Interviewer: The target is a peptidoglycan-binding protein from Actinomycetes.

Target sequence: MRRLRVSAGLLVATAAMAVAGAPMAHASGNESPQYWNPICLAHGSQNWTVDGGTIPVPTEQLQYGNPYGTADCVEFLQALLGIPEDGSFGPQTNAAVRSFQQANLVRGYCGPVDGIVGPRTWFCLMAQN

Starting minibinder: MSNKSREEKERIFRELFKQADKLMKELKPKPRAEANAELEAFVERFFKKHDLDPEQAEFVKRVFIISLHQPGVDPKRTNEQLLRALAQ

Computed backbone of the complex, before any changes:
């Protein structure tokens, strides 16, 4: 993937409207198109910034056993993890989140290995590096 | 809001998606603020014409604006997911 960055049209000044994003500069891993789920983002998003890169991440926190996330955002998570998109945060999804967090722990900003998808883990899932 | 069957709502929303997909192609080269305003006005008119829920209109506006500007959005996948949310 070419780069991690926030689209120049994605304004940080407000939480109102999401704007177009751009792919992140290549740092590691394979280049592939970044999938973005506008329905999950429309449920709520917040700008999250790491080292000058800003991405509109979902405001929903997802975790196993937590009834508060929407099926829309769980489907988005599952698509980003490359697992079946059934909209249910079950044991398979929990294991996949923990595996992702473990694989990215050395980056320092993707969140701890706790199976909980907050803004740090969302950022790394949605960033293309 | 309206007393419409699930099947009637699905037909109406599939027409919305068809018209929106066409409109978004026309709006892509325009300045962002102008494109957003035109897309919002289209959704507003469509929802009023079909007597649809205005809170759903606000949600659909957000989805379409995100879809217009984000490079990784798949319209067919998005429309089927949105249909499930709206036609309940």

Designer: Every structure and binding outcome here is computed, with nothing measured.

Interviewer: In the first trial, how does F59Y+V63F affect recognition of the target?

Designer: Predicted recognition suffers badly. The binder's Phe59 rests against the target's Ile39, Ala42 and His43, and its Val63 against Pro38 and Ile39. With both enlarged, no reliable binding arrangement emerges. Crowding is plausible, though I can't separate the swaps. The starting design remains the incumbent.

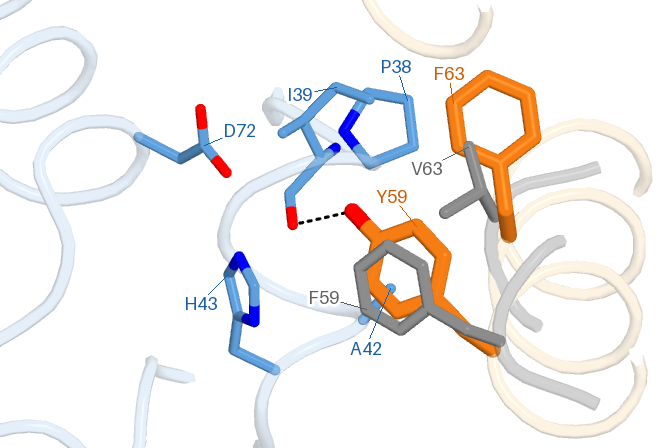
F59Y+V63F near the target's Pro38, Ile39, Ala42 and His43, with old side chains gray, new ones orange and target residues blue. Each close-up shows one of several predicted models, with close polar atoms joined by dashes; the text counts only contacts that most of the models share.

Interviewer: Any binding penalty from S2K+V73Q?

Designer: None; the prediction is a bonus. Position 2 stays off the target. Val73 only touches the target's Pro38, whereas Gln73 keeps that contact and hydrogen-bonds to the backbone of Trp36. The binder repositions, and its Asp74 and Thr78 engage the target's Tyr35. Glutamine's amide is the likelier contributor, but both swaps enter the incumbent.

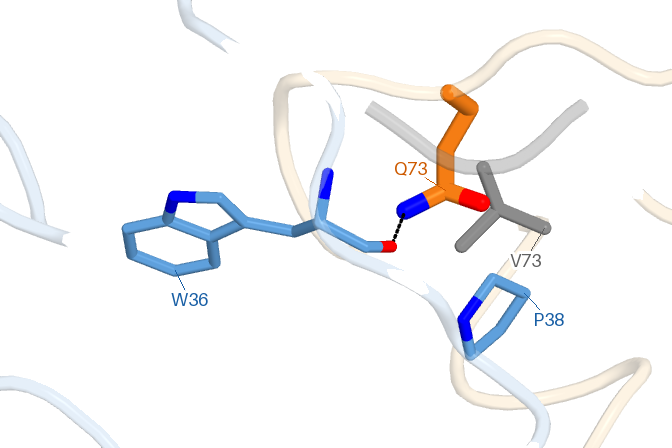
V73Q beside the target's Trp36 and Pro38.

Interviewer: Is R32K+V63A likely to harm binding?

Designer: Yes, likely very harmful. Neither residue at 32 holds the target. Ala63 only grazes the Pro38 and Ile39 that valine covers, probably leaving a hydrophobic gap. The binder moves, and although its Gln81 picks up the target's Tyr35, its Asp74 and Thr78 let go of that ring.

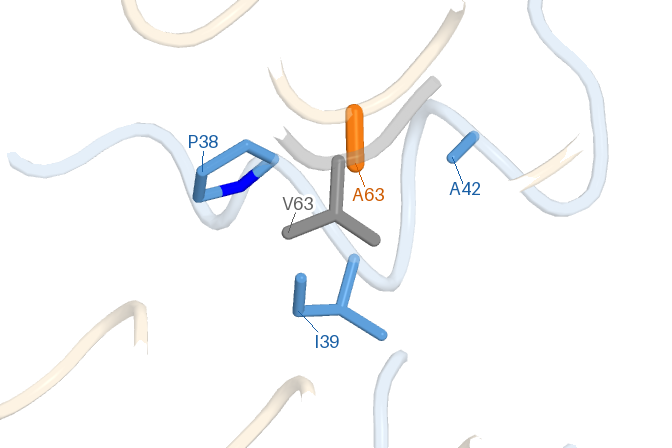
V63A facing the target's Pro38, Ile39 and Ala42.

Interviewer: Does Q81M+R84Q gain or lose affinity?

Designer: It loses a great deal of predicted affinity. The binder's Gln81 hydrogen-bonds to the target's Asn37 and Asp72; methionine merely lies against Asn37 and Glu75. Gln84 gives up arginine's salt bridge to Glu75, and the binder shifts. This polar patch seems to need polar or charged partners in the right places.

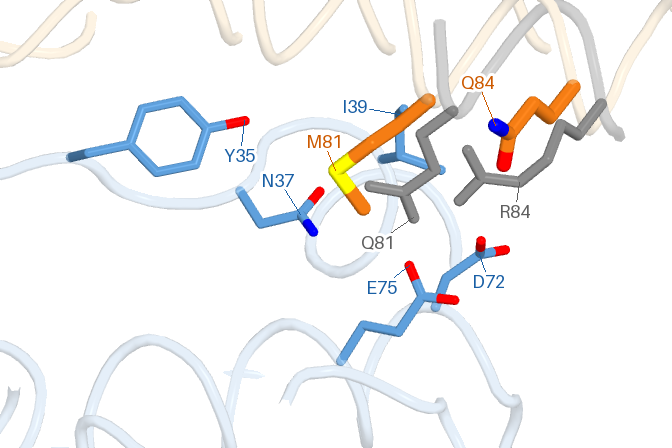
Q81M+R84Q with the target's Asn37, Asp72 and Glu75.

Interviewer: Quick check on R32W+Q70N: gain, loss, or wash?

Designer: A large predicted loss. Trp32 reaches the target's Leu10 and Leu11, while Asn70 still touches Trp36. The binder resettles, with its Gln81 trading the target's Asp72 for Glu75. The new hydrophobic contact may pull it out of position.

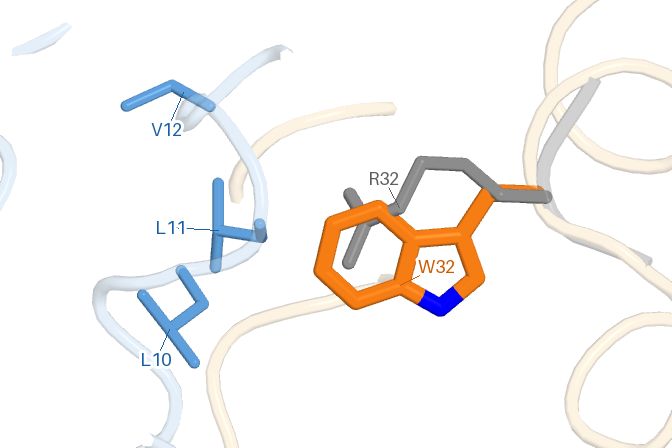
R32W near the target's Leu10 and Leu11, with the old binder laid onto the new pose.

Interviewer: Is K28R+F59Y bad news for binding?

Designer: Yes, very bad news in the prediction. Position 28 stays clear of the target. Tyr59 hardly meets Ile39, Ala42 and His43, and the binder's Arg62 loses its hydrogen bond to Ala42's backbone. Both trials with Tyr59 fare poorly, suggesting its hydroxyl fits badly here.

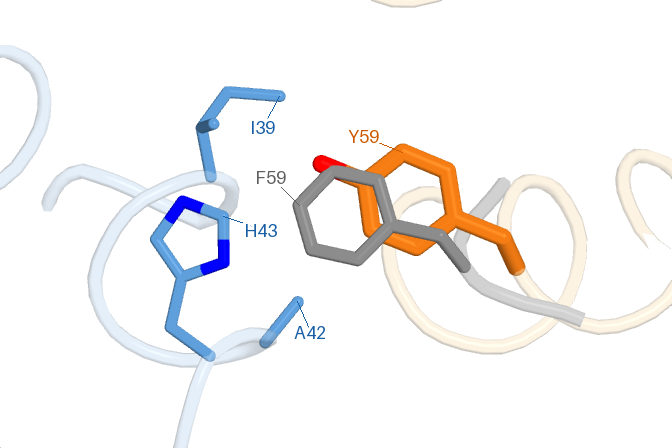
F59Y beside the target's Ile39, Ala42 and His43.

Interviewer: What does S67Q+A85K do for recognition?

Designer: Predicted recognition improves. Ser67 only brushes the target's Pro38, while the longer glutamine settles against it. Ala85 reaches nothing, but lysine forms a salt bridge with the target's Asp72. Either could help, and both join Lys2 and Gln73 in the incumbent.

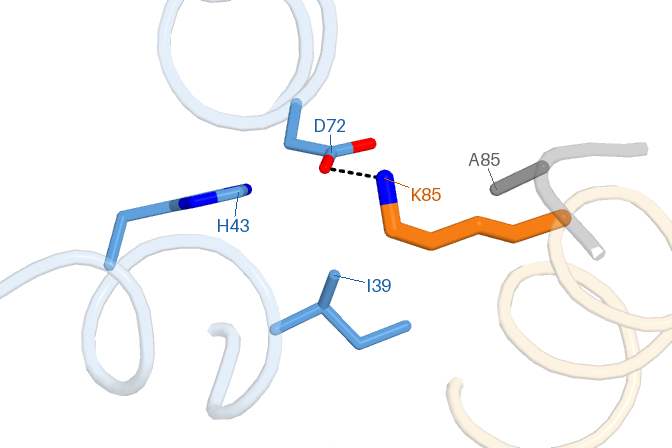
A85K with the target's Ile39, His43 and Asp72.

Interviewer: Does R62M+G72Q carry a binding penalty?

Designer: Yes, a heavy predicted penalty. Met62 still touches the target's Ala42 but cannot donate arginine's hydrogen bond. Gln72 contacts the target's Gln34 and hydrogen-bonds to Trp36, yet glycine's backbone-to-backbone bond is gone, and the binder's Gln73 loses both Trp36 and Pro38. Glycine's flexibility may let this loop fit.

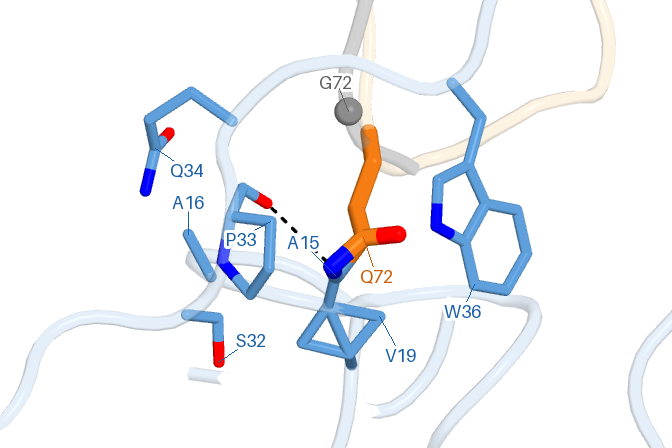
G72Q near the target's Gln34 and Trp36.

Interviewer: Would I66M+R84Q be harmful?

Designer: Yes, likely harmful. The binder's Ile66 covers the target's Pro38, Leu41 and Ala42; methionine misses Ala42, though Val63 picks it up. Arg84 by now only skims the target's Glu75, and Gln84 loses even that. Branched isoleucine may fill its site better.

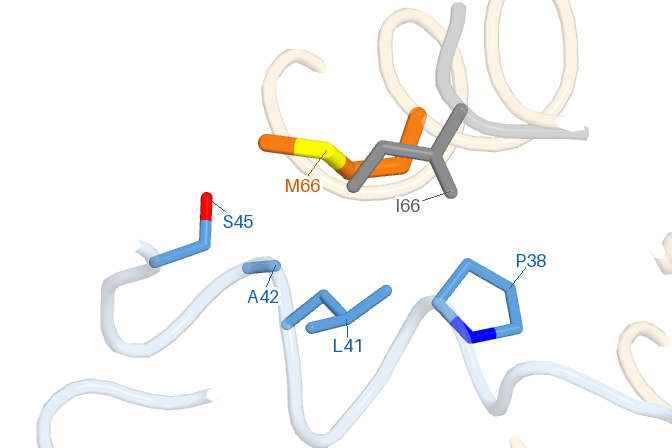
I66M against the target's Pro38, Leu41 and Ala42.

Interviewer: Which way does affinity go with L82W+K85Y?

Designer: Predicted affinity falls. Trp82 touches the target's Ile39 as leucine does, gaining no partner for its bulk. Tyr85 drops lysine's salt bridge to the target's Asp72, which is the more visible cost.

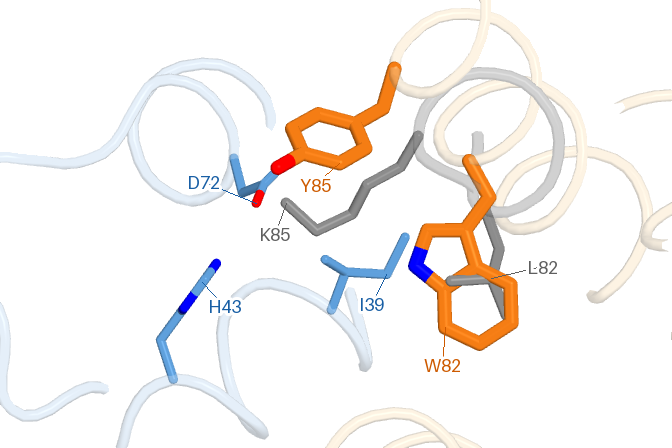
L82W+K85Y with the target's Ile39, His43 and Asp72.

Interviewer: Gain, loss, or wash for Q67W+P71W?

Designer: A large computed loss. Trp67 keeps glutamine's contact with the target's Pro38, but Trp71 loses proline's contact with Trp36, and the binder docks differently. Two bulky rings, or losing proline's rigidity, may disrupt the loop.

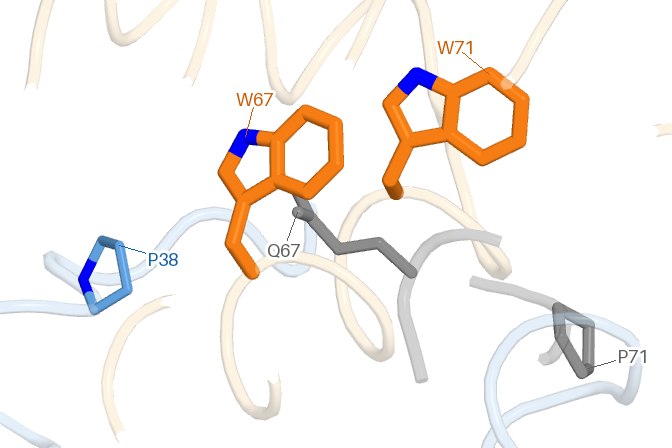
Q67W+P71W and the target's Pro38, with the old binder laid onto the new pose.

Interviewer: Does F59L+R62Y spell bad news?

Designer: Yes, it is expected to be very bad for binding. The swaps remove the ring lying on the target's Ile39, Ala42 and His43, and the arginine bonding to Ala42's backbone. No dependable docking emerges, so I can't describe new contacts.

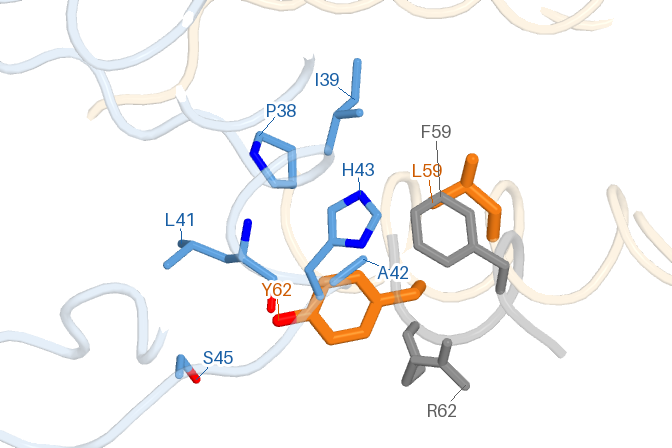
F59L+R62Y near the target's Ile39, Ala42 and His43.

Interviewer: How does recognition respond to H69K+R84E?

Designer: It suffers greatly in the prediction. Neither residue at 69 holds the target, and Glu84 loses arginine's faint contact with the target's Glu75, which may repel it. The binder's Pro71 and Gly72 also release Trp36, and its Asp74 releases Tyr35. The swapped residues' contacts don't explain those losses.

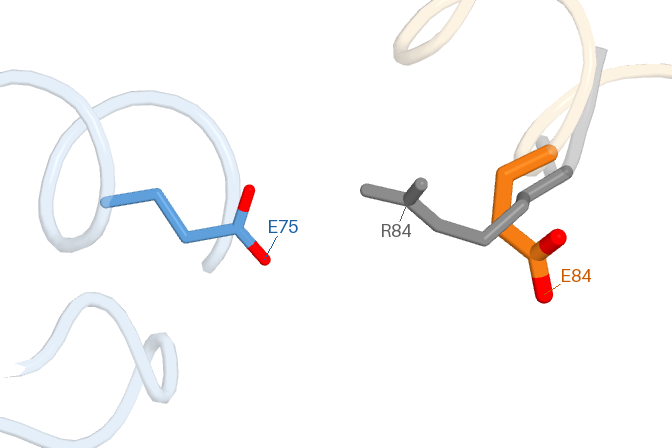
R84E near the target's Glu75.

Interviewer: Is there a penalty for Q73W+K85H?

Designer: Yes, a steep predicted one. Trp73 loses glutamine's hold on the target's Trp36 and Pro38. His85 reaches the target's Asp72 with a hydrogen bond in place of a salt bridge, probably a weaker link. The binder shifts, and its Gln70 gains a bond to Trp36, but Gly72 and Thr78 lose their hydrogen bonds.

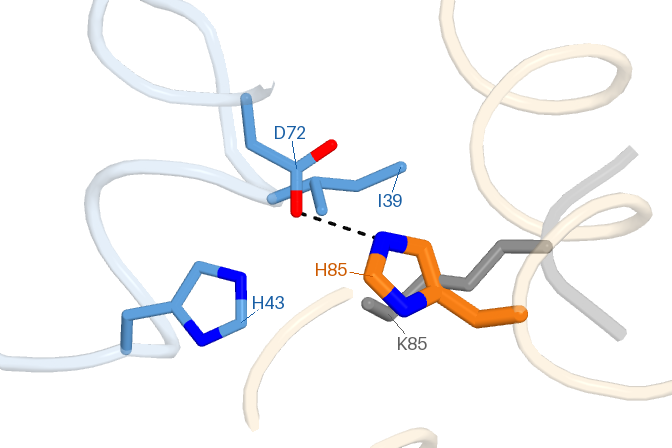
K85H with the target's Ile39, His43 and Asp72.

Interviewer: Should we expect harm from Q73W+R84A?

Designer: Yes, severe harm to predicted binding. Trp73 touches the target's Pro38 here but again lacks the bond to Trp36, and Ala84 cannot reach Glu75. The binder moves, and its Thr78 again loses the bond to Tyr35. That repetition suggests tryptophan is a poor substitute for glutamine's amide.

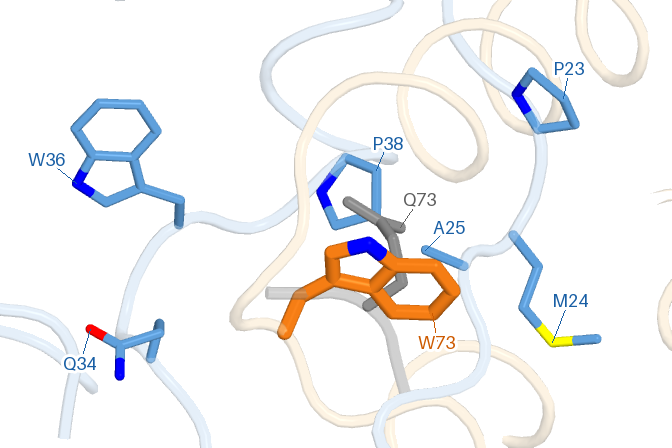
Q73W near the target's Trp36 and Pro38.

Interviewer: Is affinity gained or lost with I66M+P71N?

Designer: Lost, by the prediction. Met66 again misses the target's Ala42, and Asn71 touches Pro33 instead of Trp36. The binder's Gly72 and Gln73 lose their bonds to Trp36, while Gln70 gains one. Proline may hold the loop in register.

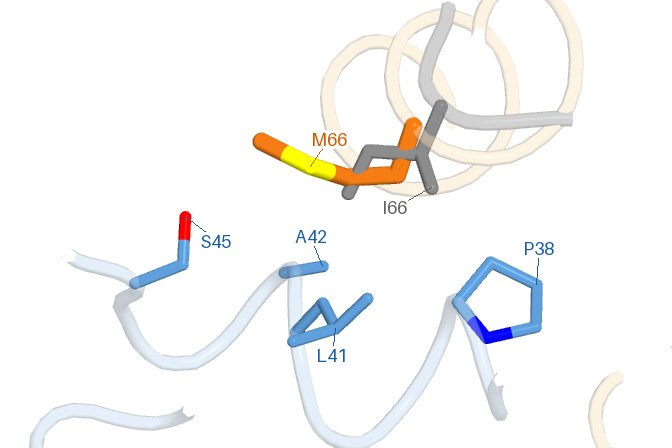
I66M with the target's Pro38, Leu41 and Ala42.

Interviewer: And R32M+L82V: gain, loss, or wash?

Designer: A predicted loss. Position 32 stays off the target, and Val82 retains leucine's contact with Ile39. The binder shifts, its Phe59 leaving the target's His43 and its Gln81 bonding to Tyr35. These contacts offer no clear cause.

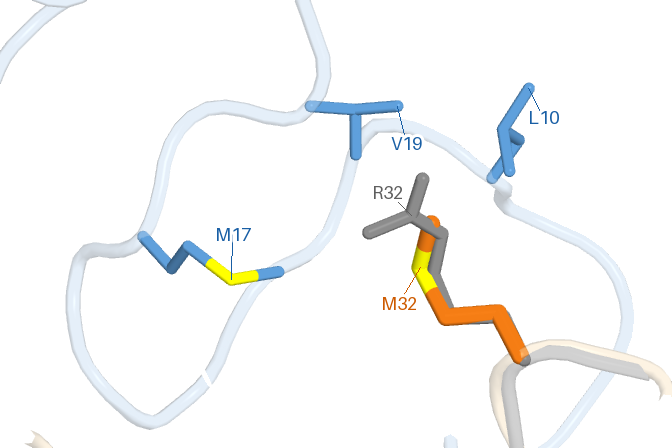
R32M with the target's Leu10, Met17 and Val19, with the old binder laid onto the new pose.

Interviewer: Which design comes out best overall?

Designer: The incumbent carrying S2K+S67Q+V73Q+A85K. Its predicted binding is far better than the starting design's, and its interface is modelled confidently.

Final sequence: MKNKSREEKERIFRELFKQADKLMKELKPKPRAEANAELEAFVERFFKKHDLDPEQAEFVKRVFIIQLHQPGQDPKRTNEQLLRKLAQ

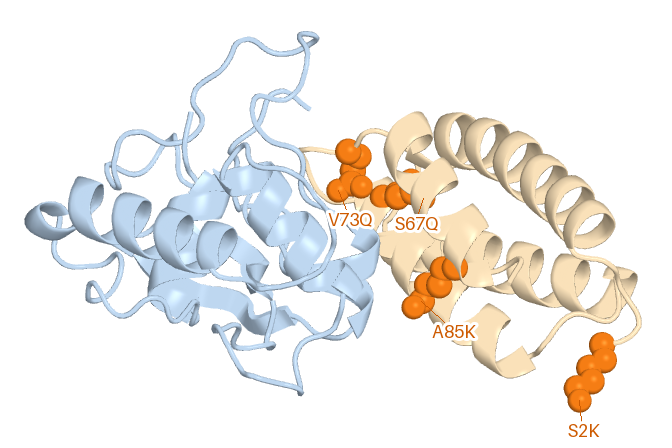
The whole final complex, with the target pale blue, the binder pale orange and side chains that differ from the start as orange spheres.

Interviewer: What does this target want from a binder?

Designer: The predictions favor closely fitted hydrophobic side chains over the target's Pro38, Ile39, Leu41 and Ala42: the binder's Phe59, Val63, Ile66 and Leu82. Beside them, Gln67 leans on Pro38 and Arg62 bonds to Ala42's backbone.

At the target's Trp36, they favor a loop of Pro71, Gly72 and Gln73, offering a rigid ring, an accessible backbone and an amide. The binder's Asp74, Arg77 and Thr78 gather around the target's Tyr35.

The target's acids suit hydrogen-bond donors and positive charges: the binder's Gln81 and Lys85 for Asp72, Arg77 for Glu85, and perhaps Arg84 near Glu75.

Swaps always come in pairs, so individual preferences remain inferences. Still, the predictions argue against resizing the hydrophobic residues, crowding the loop with tryptophan, or removing positive charge beside the target's acids.